The target is a DUF2726 domain-containing protein.

Target sequence: MLSSYGEIKIHEVLENAGLPFSEEYEFPDLCGHCNVPLRFDFCVFDDVGDIDFLIEMNGEQHYRPIKKFGGQKAFNRQRENDVKKRRYCLEHGIKLVTIPYYDEGKISYDYIMRAAGYK

Starting minibinder sequence: MVRKLNRRENRKEKRELLKRKKRKVRDYERRGGKWVAEFFKRLLKKHEKMPLEEFGKYMYEYKERKFKAKQ

Structure prediction before any mutation:
Amino acid sequence: MLSSYGEIKIHEVLENAGLPFSEEYEFPDLCGHCNVPLRFDFCVFDDVGDIDFLIEMNGEQHYRPIKKFGGQKAFNRQRENDVKKRRYCLEHGIKLVTIPYYDEGKISYDYIMRAAGYK
Amino acid sequence: MVRKLNRRENRKEKRELLKRKKRKVRDYERRGGKWVAEFFKRLLKKHEKMPLEEFGKYMYEYKERKFKAKQ
């Protein structure tokens, strides 16, 4: 899978901090269209190995329709998936950190940990 | 409010936690996540060696931290 600049930056921050994490994290009971599992860009684990928080790096297509990403229909599906992800996290008490594309240049350890509720 | 578990409940929780961690090791070794698999292996070793009473206290304190973090 090709990684965006923001995803590359998040990976570097987590790795340099020595935090345990995995990428493309999915849950067996969280699916979108056609029973395709929904994925989160990163999952950071806590000291007992459970989820500390999840991270989504949201590109521009999460905020408006973009023709090369499938236009309005794809945008509507993306929004449906985003709602499902957000609701799942709330129902399970999971912290979801969402980083918008316009914050790509601000990504740092302090930024991520503040967004996760540590600062 | 976080409830203290009795001995039988702690034993069940420890068994389920170890089972989940073992599955995570297998999943990540298959997917090519060697660093994450090693993380779960270390956790397995730590919790397997922990006496049940110590495990119960550790998990109660962990849950207290998680509960406070949500407020």
């Amino acid at each position: 899978m090709l990684s965006s600049y923001g995803e590359i930056k998040i990976h570097e921050v987590l790795e340099n901090a020595g935090l345990p994490f995995s990428e493309e994290y999915e849950f067996p009971d969280l699916c979108g269209h056609c029973n395709v599992p929904l994925r989160f860009d990163f999952c950071v684990f806590d000291d007992v190995g459970d989820i500390d928080f999840l991270i989504e790096m949201n590109g521009e297509q999460h905020y408006r329709p973009i023709k090369k990403f499938g236009g309005q229909k794809a945008f509507n599906r993306q929004r449906e998936n985003d709602v499902k992800k957000r609701r799942y996290c709330l129902e399970h008490g999971i912290k979801l950190v969402t980083i918008p594309y316009y914050d790509e240049g601000k990504i740092s350890y302090d930024y991520i940990m503040r967004a996760a509720g540590y600062k | 409010m976080v409830r203290k578990l009795n001995r039988r409940e702690n034993r069940k929780e420890k068994r389920e936690l170890l089972k989940r961690k073992k599955r995570k090791v297998r999943d990540y070794e298959r997917r090519g996540g060697k660093w994450v698999a090693e993380f779960f292996k270390r956790l397995l070793k730590k919790h397997e060696k922990m006496p049940l009473e110590e495990f119960g206290k550790y998990m109660y304190e962990y849950k207290e931290r998680k509960f406070k973090a949500k407020q």

All structures here, and all verdicts on whether a change strengthens, weakens or preserves binding, are computed rather than measured.

Against the target, the H47F mutant is predicted to perform far better than the starting design. Both rings, on binder helix 2, rest against target V48, but phenylalanine is nonpolar and probably suits the valine better. Elsewhere, binder K21 gains a hydrogen bond to the target G49 backbone, while binder Y58 loses its packing on V48. This mutant becomes the parent, the best design so far and the base for further substitutions.

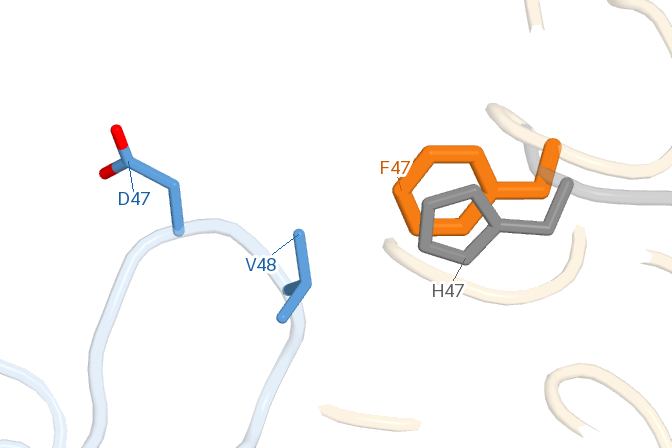
H47F beside target D47 and V48, with the old side chain in gray, the new one in orange and target residues in blue. Each close-up shows one of several predicted models, with close polar atoms joined by dashes; the text counts only contacts that most of the models share.

Per the model, V36R probably lowers affinity for the target sharply. On helix 2, arginine keeps the valine's contact with target S22 and adds a hydrogen bond to the target F21 backbone and a salt bridge to target E23. These gains do not explain the loss, though partly burying a long, charged side chain may cost more than they repay. V36 stays.

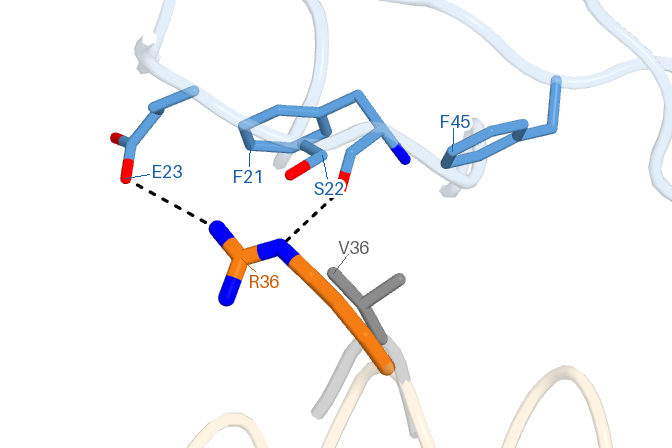
V36R with target F21, S22, E23 and F45.

K70N in the binder, when compared with the parent, produces about equivalent modelled binding. The lysine, at the end of helix 3, only grazes target G93, and the asparagine likewise grazes target K95. Neither seems to contribute much, and the parent keeps K70.

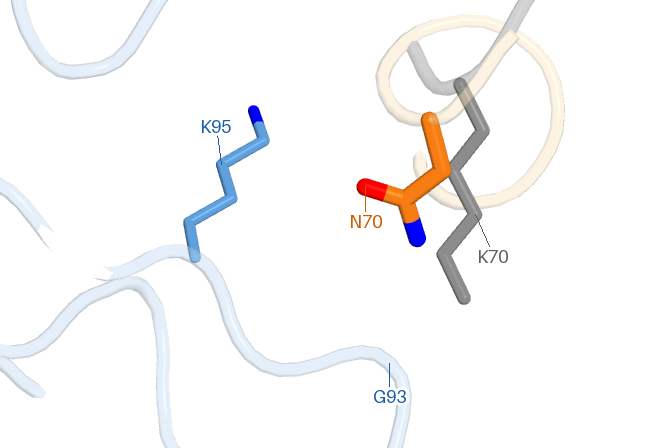
K70N near target G93 and K95.

Y28F in the binder is expected to leave affinity for the target essentially intact. Removing the hydroxyl from this helix 1 residue removes its hydrogen bond to target S22, but the ring still lies against target S22 and F45. The hydrogen bond therefore looks dispensable. The substitution is not carried forward.

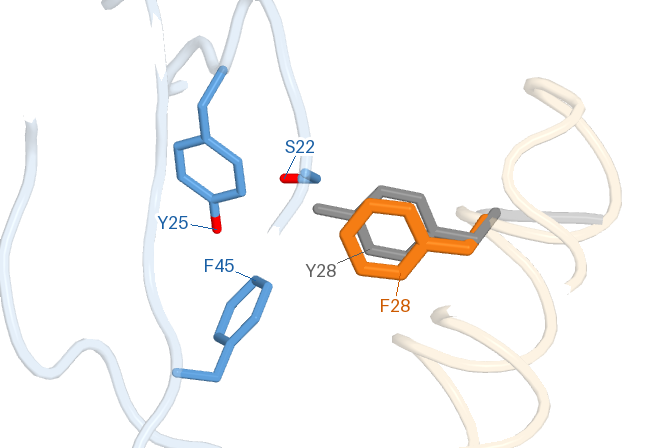
Y28F with target S22, Y25 and F45.

F40K, compared with the parent, is predicted to reduce affinity greatly. The helix 2 phenylalanine covers target F45 and G49. Lysine still reaches F45 and hydrogen-bonds to the G49 backbone, but a charged group is probably a poor replacement for a ring on this nonpolar patch. Binder K24 and Y28 also lose their hydrogen bonds to the target. F40 is retained.

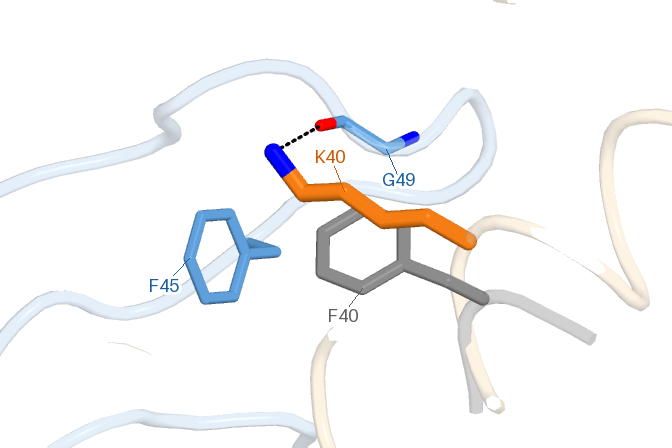
F40K beside target F45 and G49.

The K21R/Y62R mutant performs worse than the parent in the prediction. On helix 1, R21 keeps most of the lysine's contacts but loses the hydrogen bond to the target G49 backbone. On helix 3, R62 trades the tyrosine's hydrogen bond and packing with target D46 for salt bridges to target D46, D47 and D50. The extra charge pairing brings no net benefit, though the loss cannot be assigned to either substitution. Both are dropped.

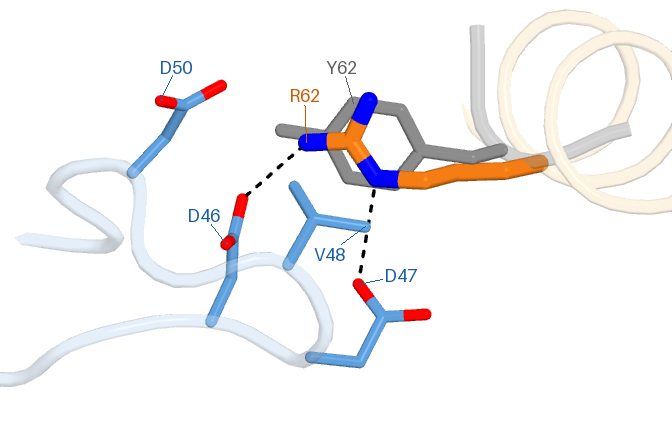
Y62R among target D46, D47, V48 and D50.

According to the model, W35K probably boosts affinity for the target. Tryptophan at this helix 2 position leans on target P20 and F21, whereas lysine forms a salt bridge with target E15. Binder Y58 also gains a hydrogen bond to target D47. Pairing with the glutamate may be worth more here than the bulky ring's packing. K35 joins the parent.

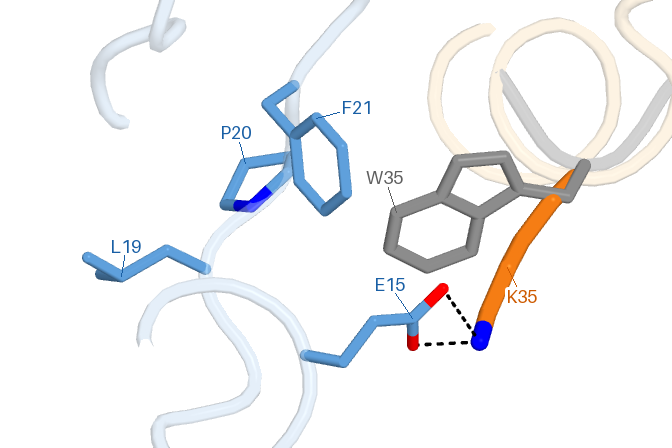
W35K with target E15, L19, P20 and F21.

K21L/G33I produces tighter predicted binding than the parent. L21 only brushes target V48, giving up the lysine's backbone hydrogen bonds and its salt bridge to target D50, which binder R20 now takes up. Binder position 33, in a loop, makes no lasting target contact before or after. The contacts do not explain the gain, and neither substitution can be credited alone. Both are carried forward.

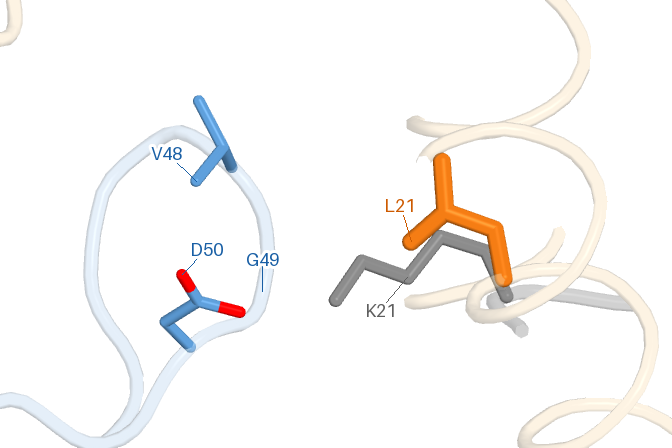
K21L near target V48, G49 and D50.

K24W in the binder is expected to lower affinity for the target. The helix 1 lysine hydrogen-bonds to target Y25, and tryptophan replaces that bond with packing against the same residue. This suggests that a flexible polar partner suits Y25 better than a large ring does. The parent keeps K24.

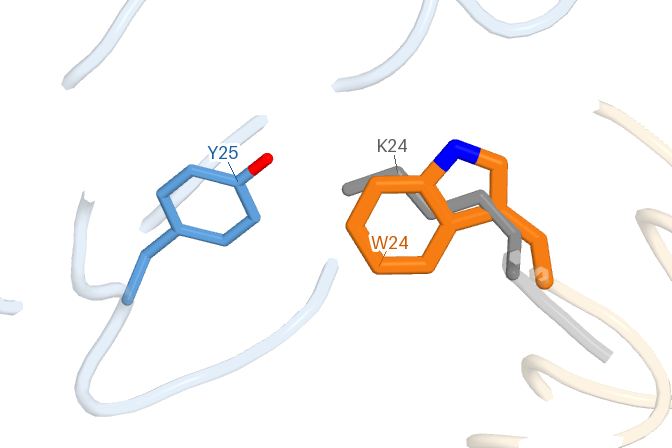
K24W beside target Y25.

F39N, compared with the parent, is predicted to cut affinity substantially. From helix 2, phenylalanine spans target P20 and F45, while asparagine reaches only P20. The small amide probably leaves this hydrophobic surface poorly covered, and F39 stays.

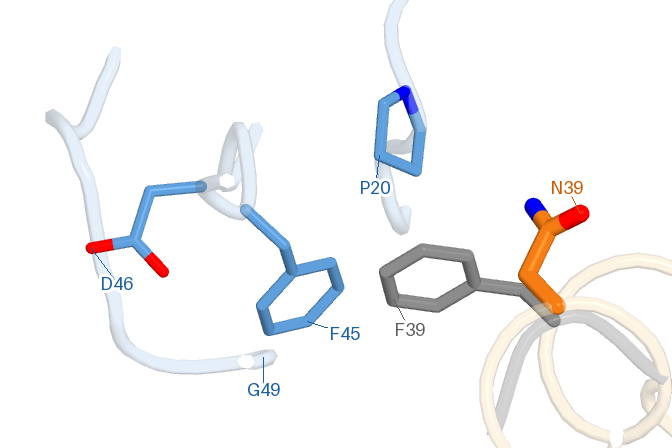
F39N with target P20, F45, D46 and G49.

Against the target, the R20A mutant is computed to perform on par with the parent. Alanine gives up the salt bridge from helix 1 to target D50 and makes no stable contact in its place. That charge pair appears to add little, as is common when water competes for both partners. The parent is unchanged.

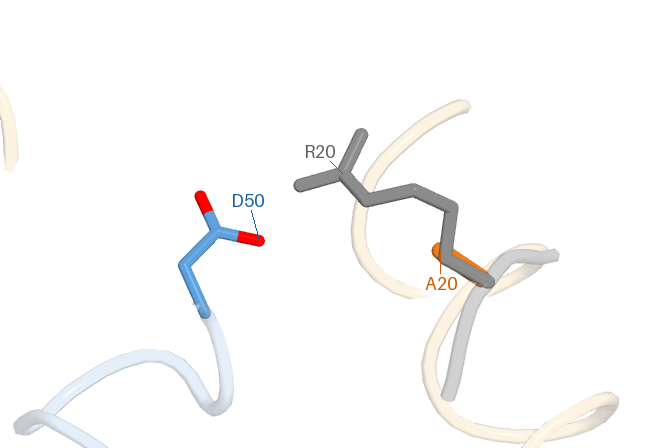
R20A near target D50.

Per the model, L43H/Y58N probably lowers affinity by a wide margin. On helix 2, L43 rests against target V48, whereas histidine shifts to target D47 and hydrogen-bonds to its backbone. On helix 3, Y58 only skims those two residues, and asparagine has no persistent contact. Lost nonpolar packing on V48 is a plausible cause, but this mutant cannot separate the two substitutions. Neither is kept.

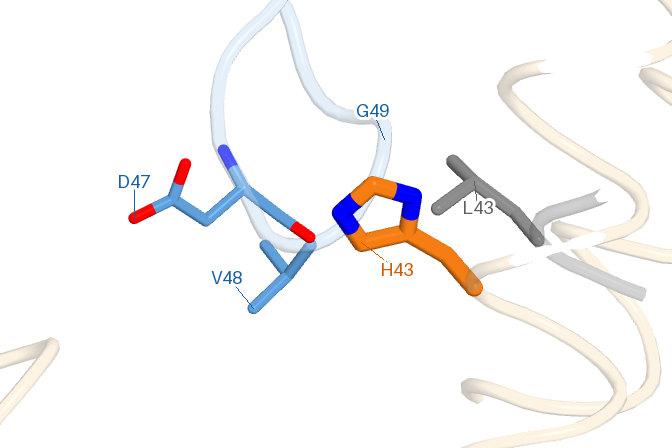
L43H with target D47, V48 and G49.

Y62H, when compared with the parent, gives roughly equivalent predicted binding. Like tyrosine, histidine hydrogen-bonds to target D46 and lies against target D46 and V48, and it adds a hydrogen bond to target D47. Either polar ring seems able to serve this partly acidic, partly nonpolar site. Y62 remains.

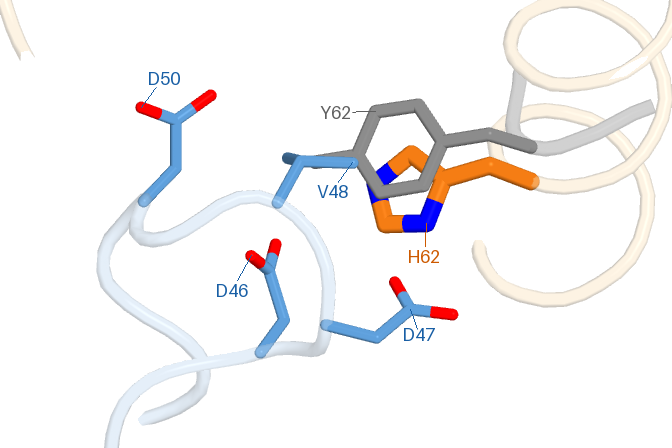
Y62H among target D46, D47, V48 and D50.

F39L/L43I in the binder is expected to lower affinity severely. L39 still touches target P20 and F45, and I43 still touches target V48. Elsewhere, binder K24 loses its hydrogen bond to target Y25, and binder K46 gains one to the target D47 backbone. So similar a set of contacts does little to explain the drop. Exact shape may matter at one or both positions, and the pair is discarded.

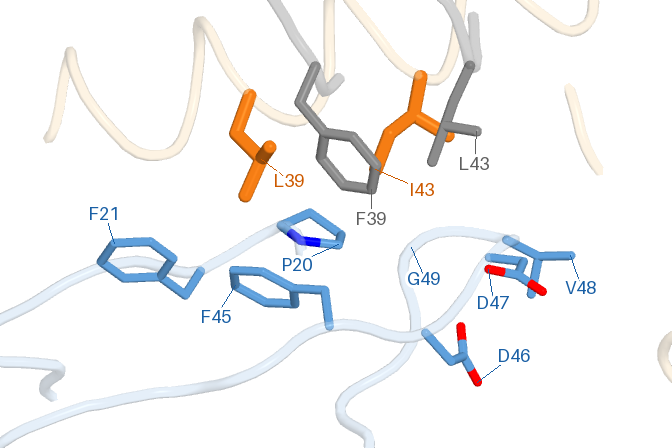
F39L/L43I with target residues including P20, F45 and V48.

L21F/F40K is predicted to reduce affinity far below that of the parent. In the parent, L21 lightly touches target V48 and F40 covers target F45 and G49. The mutant cannot be placed reliably on the target, so its contacts are unknown. F40K was very damaging alone and may account for the result, leaving the effect of L21F unresolved. The parent stands.

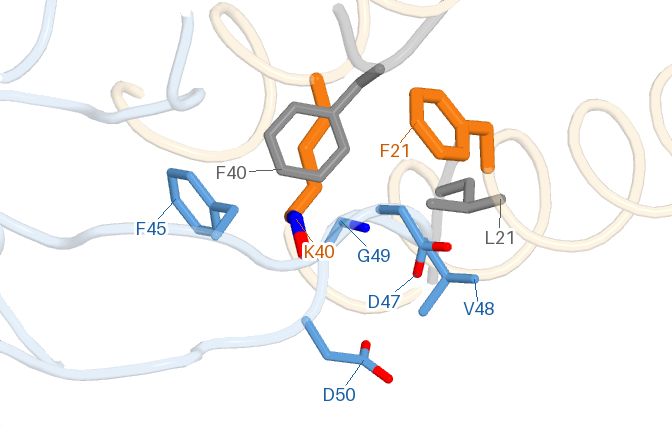
L21F/F40K with target F45, D47, V48, G49 and D50.

The Y28I mutant performs far worse than the parent in the model. Tyrosine both packs against and hydrogen-bonds to target S22, whereas isoleucine makes no sustained target contact. Since phenylalanine was tolerated here, the likely requirement is the reach and flat face of an aromatic ring. Y28 is retained.

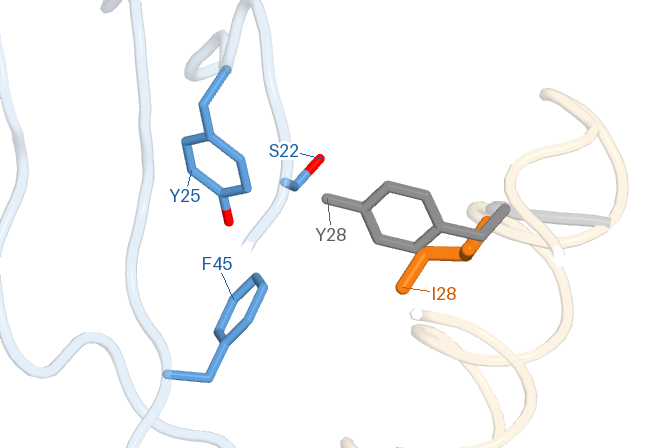
Y28I with target S22, Y25 and F45.

By computation, L43H alone probably lowers affinity steeply. The side chain again leaves target V48 for D47, and binder R20, K24 and V36 lose contacts as well. Histidine is thus damaging without Y58N, which supports the inference that this position needs a well-fitting nonpolar side chain against V48. L43 stays.

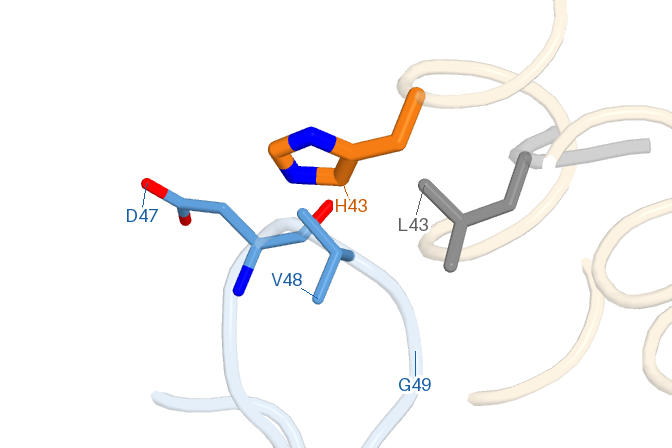
L43H as a single substitution, beside target D47, V48 and G49.

F47I in the binder produces looser modelled binding than the parent. Phenylalanine reaches target V48, but the shorter, branched isoleucine holds no steady contact, and binder Y28 loses its hydrogen bond to target S22. New contacts from binder L17, L43 and Y58 do not make up the difference. Taken with H47F, this suggests that position 47 needs both reach and nonpolar character. F47 is kept.

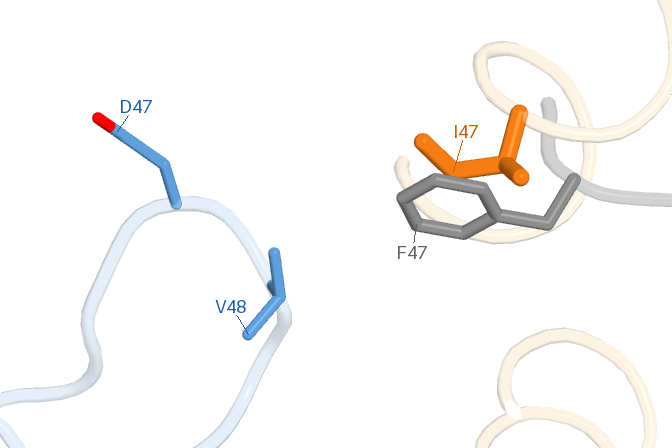
F47I beside target D47 and V48.

The best design of the series is K21L/G33I/W35K/H47F. It is predicted to bind far better than the starting design, and its interface is modelled with confidence.

Final sequence: MVRKLNRRENRKEKRELLKRLKRKVRDYERRGIKKVAEFFKRLLKKFEKMPLEEFGKYMYEYKERKFKAKQ

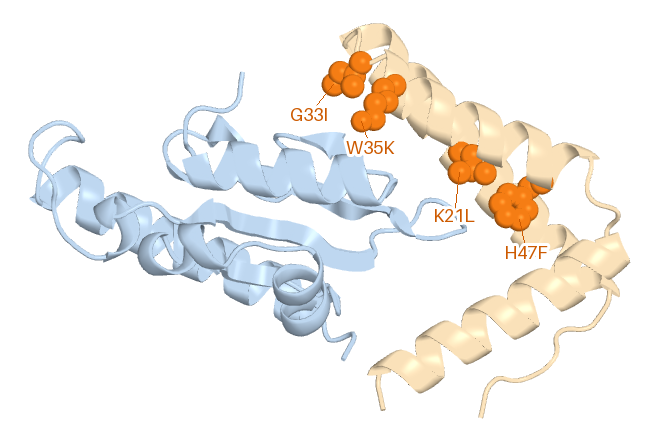
The final complex, with the target in pale blue, the binder in pale orange and the side chains that differ from the start as orange spheres.

The predictions favor a nonpolar face on binder helix 2, with V36, F39 and F40 over the patch around target F45, and L43 and F47 against target V48. Binder position 28 needs an aromatic ring near target S22, with or without a hydroxyl. Around this core, the model prefers binder K35 paired with target E15 and binder K24 bonded to target Y25, and it accepts tyrosine or histidine at binder position 62 against target D46. Binder L21 and I33 are favored as a pair, while R20 and K70 appear replaceable. Binder R65 and K66 pair with target D47 and D46, but their importance is untested.

The predictions argue against putting charged or polar side chains on the nonpolar face, even where they add hydrogen bonds or salt bridges, and against exchanging its aromatic rings, or the ring at binder position 28, for shorter aliphatic side chains.